Biochemist: The target is a heavy-metal-associated domain-containing protein from Bacillales, possibly just one domain of it: MEKKLIIEGMTCDGCATKVLKNLQSIEGVTGVTVSRETNSAVISGENEVSDEAIHESLADVKYNVVEIEDR

The starting nanobody, numbered sequentially along its chain, is: QVQLVESGGGLVQAGASLRLSCAASGSLVNSDNSVMGWYRQAPGKQRELVAAIEDRYGSPNYADSVKGRFTISRDRAKNMVYLQMNSLKPEDTAVYYCNFLYFGSDEVYASWGQGTQVTVSS

Backbone model:
Amino acid sequence: MEKKLIIEGMTCDGCATKVLKNLQSIEGVTGVTVSRETNSAVISGENEVSDEAIHESLADVKYNVVEIEDR
Amino acid sequence: QVQLVESGGGLVQAGASLRLSCAASGSLVNSDNSVMGWYRQAPGKQRELVAAIEDRYGSPNYADSVKGRFTISRDRAKNMVYLQMNSLKPEDTAVYYCNFLYFGSDEVYASWGQGTQVTVSS
Repeated sequence: MEKKLIIEGMTCDGCATKVLKNLQSIEGVTGVTVSRETNSAVISGENEVSDEAIHESLADVKYNVVEIEDR
Repeated sequence: QVQLVESGGGLVQAGASLRLSCAASGSLVNSDNSVMGWYRQAPGKQRELVAAIEDRYGSPNYADSVKGRFTISRDRAKNMVYLQMNSLKPEDTAVYYCNFLYFGSDEVYASWGQGTQVTVSS
């Protein structure tokens, strides 16, 4: 599975790292790239990951996933 | 991206040694802002850090439970990371995962290997 996430709110120097740490905790995710330049993240793994799991991983932080694209 | 392939796991008796290897390949393996390491996950437990080594100013960092028994090393020319595990104990039984972290100016990246099983019998 591979999904691209559009994420609002990554306005600080440490924001991308914080988003990465939360996304990599999702069960089934084995690769994460986070880009502040494009306001996006790409997650990958062998198993499907639900949209709910993605939103839940960032539920306690100020960053909002505004779009999820299957790839 | 970085692909990671672990090897060297197996079944051994308590007190034995094993050496794990992790081969890294891909576009980020030669970057200065990377950390490589080993994590492990035993059945019913959370994944825990075992050892990590930074590329640039890297003193190795170890979990307290493995200090003095395990040694991490990195061969930058071959893009390899090794974990020498001596004086193995049954509590070291776990799946061991190689990890690559990259901290670029606009982008951060992490990837994990598939894991290699280490089983230590008494």

Structural biologist: Every structure and every effect on binding here is computed, not measured.

Biochemist: What would you expect from V108P/A110R in the binder's CDR3 loop?

Structural biologist: Weaker binding, likely, so the start remains the incumbent. Neither design settles into a reliable pose. Proline removes a backbone hydrogen-bond donor and arginine adds bulk and charge, but I can't blame either specifically.

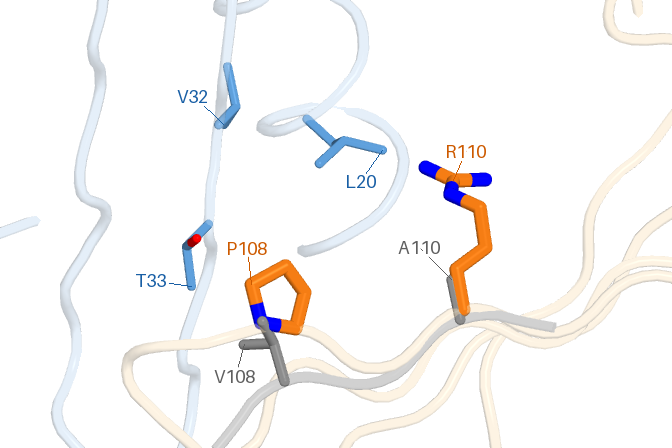
V108P/A110R near target Leu20, Val32 and Thr33, with the old binder laid onto the new pose, old side chains gray, new ones orange and target residues blue. The close-ups each come from a single predicted structure, whose polar contacts are dashed; the text goes by what most predictions agree on, which may be fewer bonds.

Biochemist: Is the interaction likely to be reinforced by A110Q alone?

Structural biologist: No, likely undermined. The pose stays uncertain, so contacts can't explain it, though the position may prefer something smaller than glutamine.

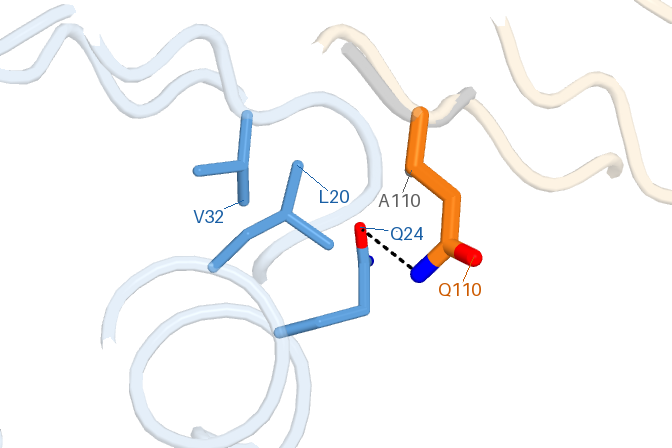
A110Q with target Leu20, Gln24 and Val32.

Biochemist: Is Y102W, also in CDR3, better, worse or the same?

Structural biologist: Better, by prediction, and it becomes the incumbent. The binder now has a credible pose, yet Trp102 makes no consistent contact with the target. The larger ring might help shape the loop, but that is only an inference.

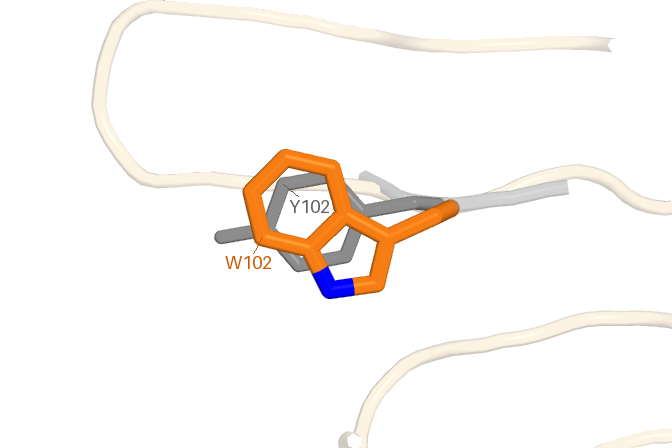
Y102W, with no target residue close enough to draw.

Biochemist: What should I expect from D106S, further along the loop?

Structural biologist: Roughly unchanged binding, in the model. The binder's Asp106 makes a backbone-to-backbone hydrogen bond with target Arg36, while its negative charge lies near target Glu37. Serine keeps the first and replaces the like-charge pairing with a hydrogen bond. That sounds helpful, but the incumbent stays.

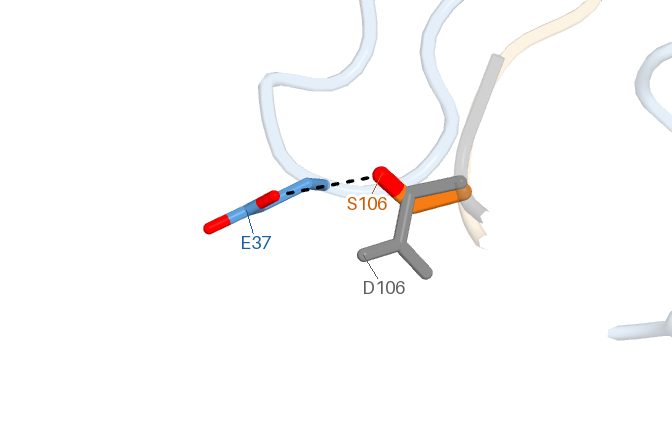
D106S with target Glu37.

Biochemist: Would D106T/A110N reinforce the interaction?

Structural biologist: No, it is likely undermined, and the pose becomes unreliable. In the incumbent, Ala110 rests against target Leu20 and hydrogen-bonds, backbone to backbone, with target Val32. Polar asparagine may suit that greasy spot poorly, though threonine could contribute too.

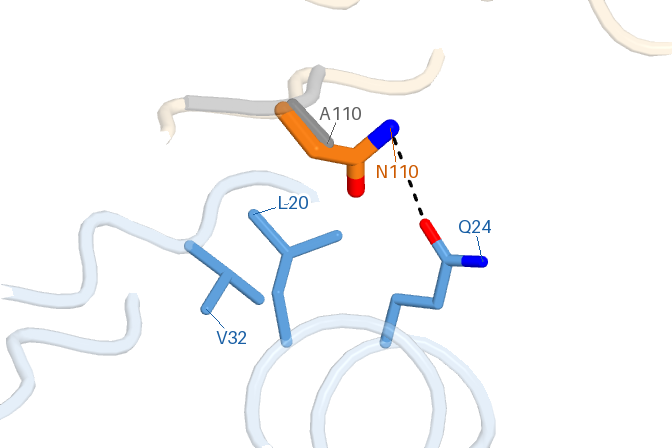
A110N with target Leu20, Gln24 and Val32.

Biochemist: How does the CDR3 mutant F103Y/Y109N compare with the incumbent?

Structural biologist: It is predicted to be worse, with no dependable pose. The binder's Phe103 only grazes target Thr17, while Tyr109 lies against target Thr33. Losing that tyrosine ring could matter, but so could the hydroxyl added at 103.

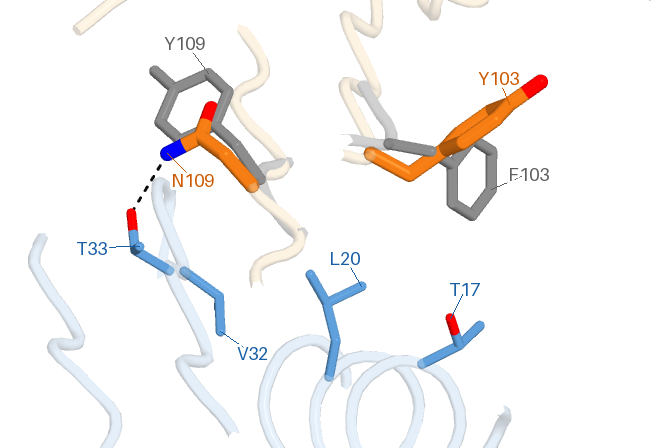
F103Y/Y109N with target Thr17, Leu20, Val32 and Thr33.

Biochemist: What would you expect from D106A?

Structural biologist: About the same predicted binding, so we keep the incumbent. Alanine preserves the backbone bond to target Arg36 and removes the negative charge beside Glu37. As with serine, simply removing that charge seems to gain little.

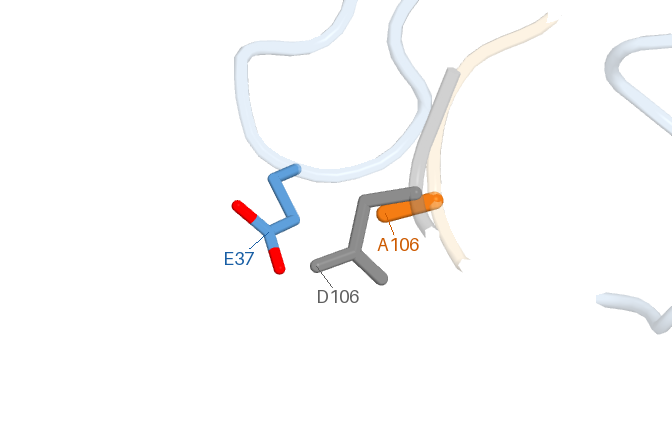
D106A with target Glu37.

Biochemist: Is D106R/A110H likely to strengthen the interaction?

Structural biologist: No, it is likely undermined badly, and the pose is no longer trustworthy. Arginine could in principle complement target Glu37, whereas histidine puts a ring where alanine fits against target Leu20. I suspect crowding at 110, since every larger residue there has come in a poorer mutant, but these swaps aren't separated.

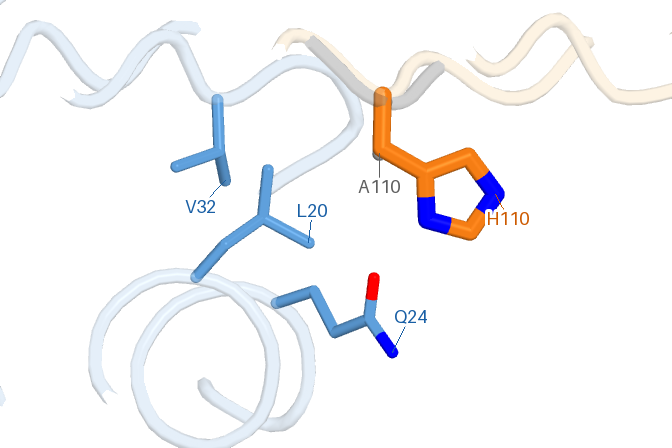
A110H with target Leu20, Gln24 and Val32.

Biochemist: Is E107D/Y109F better, worse or the same?

Structural biologist: Worse, the model says, and it can't place the binder with confidence. The incumbent's Glu107 leans on Thr33 and Ser35 in a target strand, and Tyr109 also meets Thr33. One swap shortens a side chain and the other removes a hydroxyl; either might loosen the fit.

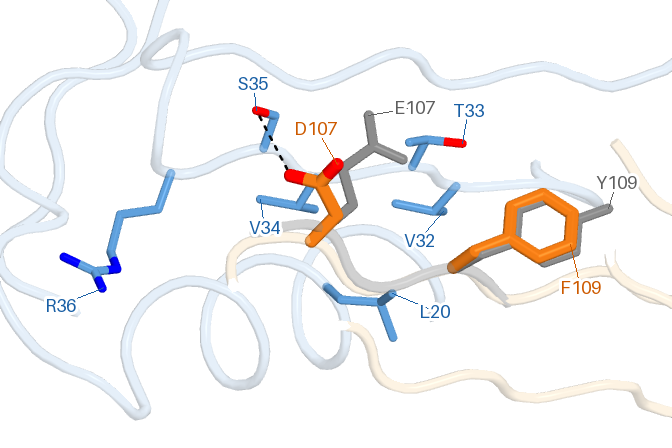
E107D/Y109F with target Leu20, Val32, Thr33, Val34, Ser35 and Arg36.

Biochemist: And what would you expect from F103Y/E107D?

Structural biologist: Probably weaker binding, again without a settled pose. Both poorer mutants carrying Asp107 fit the idea that it is too short to lie along target Thr33 and Ser35. But Tyr103, replacing a light touch on target Thr17, has also appeared in a poorer mutant, so neither swap is isolated.

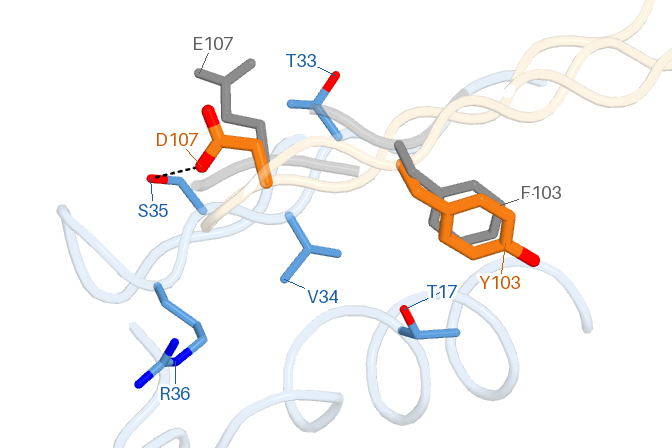
F103Y/E107D with target Thr17, Thr33, Val34, Ser35 and Arg36.

Biochemist: Is the interaction likely to be reinforced by D106E/V108L?

Structural biologist: Yes, greatly, according to the prediction, making this the new incumbent. Val108 sat against target Ala16, Leu20 and Val34. Leucine keeps the first two and the backbone bond to Val34, and trades packing against Val34 for Thr17 and Arg36. The binder's Ala110 also gains contact with target Gln24, and framework Trp112 hydrogen-bonds to that residue's backbone.

Glu106 has the same contacts as aspartate, including the like charge near Glu37. I therefore infer that leucine better fills the space between the target's helix and strand, though the swaps come together.

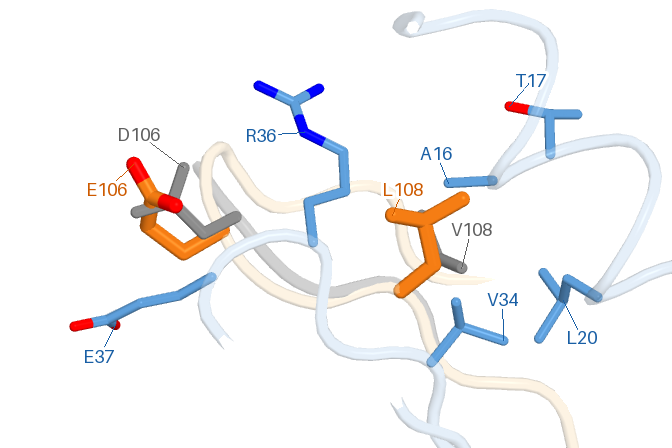
D106E/V108L with target Ala16, Thr17, Leu20, Val34, Arg36 and Glu37.

Biochemist: How does L101K/S105T, both in CDR3, compare?

Structural biologist: It is predicted to be worse. Leu101 brushes target Leu20 and Gln24, while lysine hydrogen-bonds to Gln24. Meanwhile, the backbone hydrogen bond between Ser105 and target Arg36 gives way to a faint contact with threonine. That loss may outweigh the gain, or lysine may sit poorly near the target's positive Lys21.

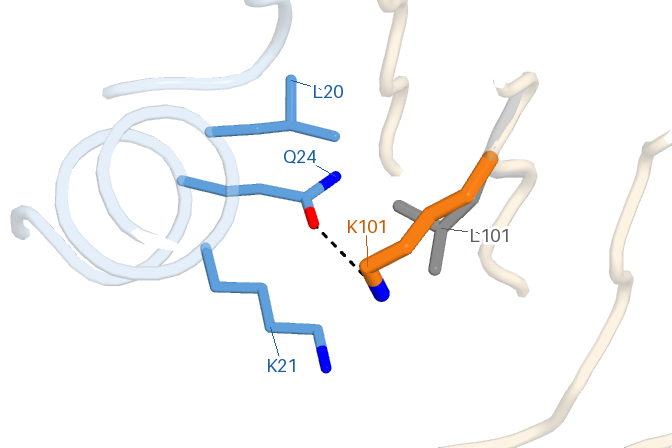
L101K with target Leu20, Lys21 and Gln24.

Biochemist: What would you expect from S105E?

Structural biologist: Likely little change in binding, so the incumbent stands. Glutamate keeps the backbone hydrogen bond with target Arg36, but no salt bridge appears despite their opposite charges.

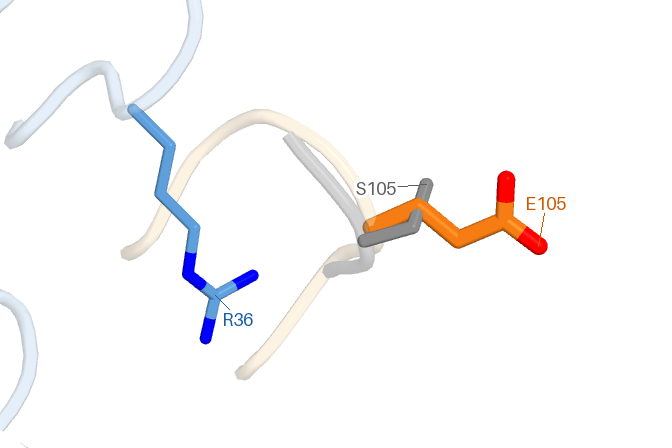
S105E with target Arg36.

Biochemist: Would L101M/E106R reinforce the interaction?

Structural biologist: Yes, likely, and it becomes the incumbent. Arg106 retains the backbone bond to target Arg36, lies against Glu37 and forms a salt bridge with it, turning repulsion into attraction. Flexible Met101 exchanges leucine's light contacts for packing against Lys21 on the target's helix. Either may help. Arginine's success here also makes histidine the likelier culprit in D106R/A110H, although the background differs.

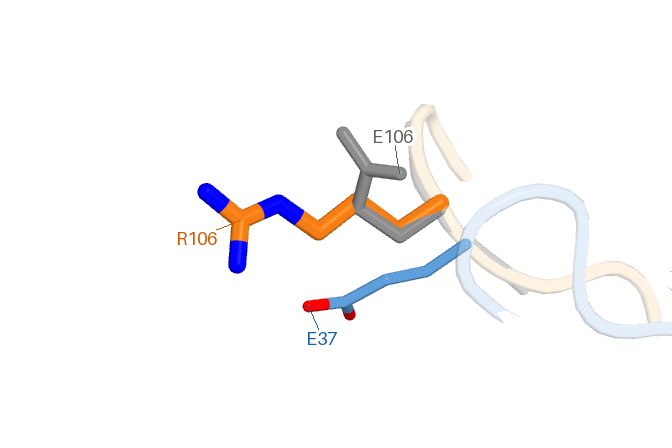
E106R with target Glu37.

Biochemist: Is L108N better, worse or the same?

Structural biologist: Far worse, by prediction. Asparagine keeps the backbone bond to target Val34 and contact with Leu20, but loses Ala16, Thr17 and Arg36. The binder's Met101 also lets go of Lys21, and Ser105 loses its bond to Arg36. The two side chains are similar in size, so this single swap suggests that the site needs a hydrophobic one.

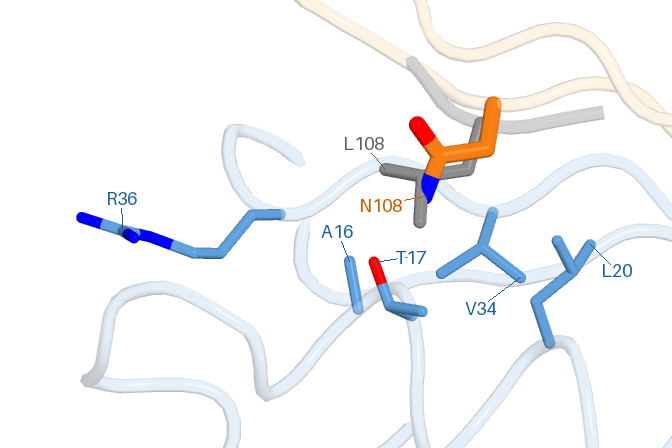
L108N with target Ala16, Thr17, Leu20, Val34 and Arg36.

Biochemist: What would you expect from S105D?

Structural biologist: Roughly unchanged binding, as modelled, so it isn't kept. Like glutamate, aspartate preserves the backbone bond with target Arg36 without adding a salt bridge. Met101 loses contact with target Lys21 at no evident cost, suggesting that contact is secondary.

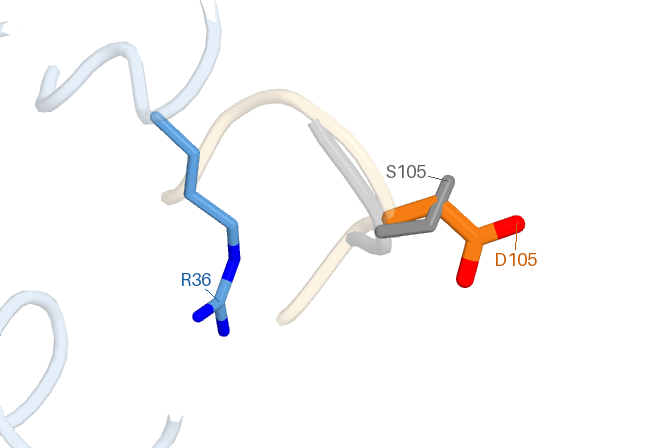
S105D with target Arg36.

Biochemist: Which design is best overall?

Structural biologist: The one carrying L101M/Y102W/D106R/V108L, with a confidently modelled interface and far better predicted binding than the start: QVQLVESGGGLVQAGASLRLSCAASGSLVNSDNSVMGWYRQAPGKQRELVAAIEDRYGSPNYADSVKGRFTISRDRAKNMVYLQMNSLKPEDTAVYYCNFMWFGSRELYASWGQGTQVTVSS

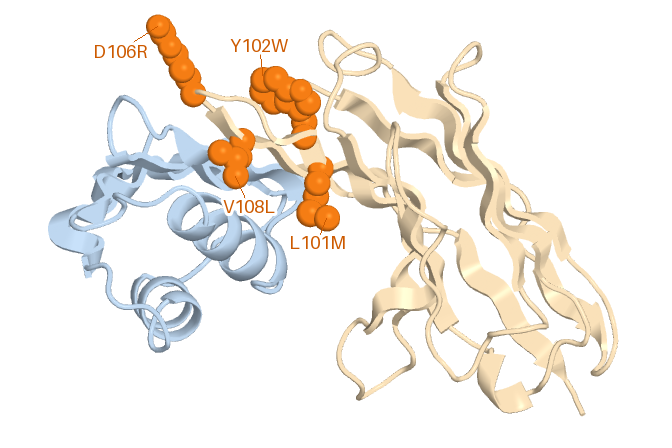
The final complex, with the target pale blue, the binder pale orange and side chains that differ from the start as orange spheres.

Biochemist: So what does this target want from a binder?

Structural biologist: The predictions favor a CDR3 that runs along the target's strand and adjoining loop. Binder positions 106, 108, 110 and framework 112 pair their backbones with target Arg36, Val34, Val32 and Thr30, respectively. Hydrophobic leucine at 108 and small alanine at 110 face the helix around target Leu20, while binder Asn99 and Trp112 hydrogen-bond to Gln24.

They also favor tryptophan at 102, apparently indirectly, and arginine at 106 opposite target Glu37, together with methionine at 101. Position 105 accepts serine or an acid, all keeping the backbone bond to Arg36.

Avoid a polar residue like asparagine at 108 and larger, polar residues at 110. More tentatively, since the evidence comes only from paired swaps, keep the binder's Phe103, Glu107 and Tyr109, and avoid lysine at 101, threonine at 105 and proline at 108.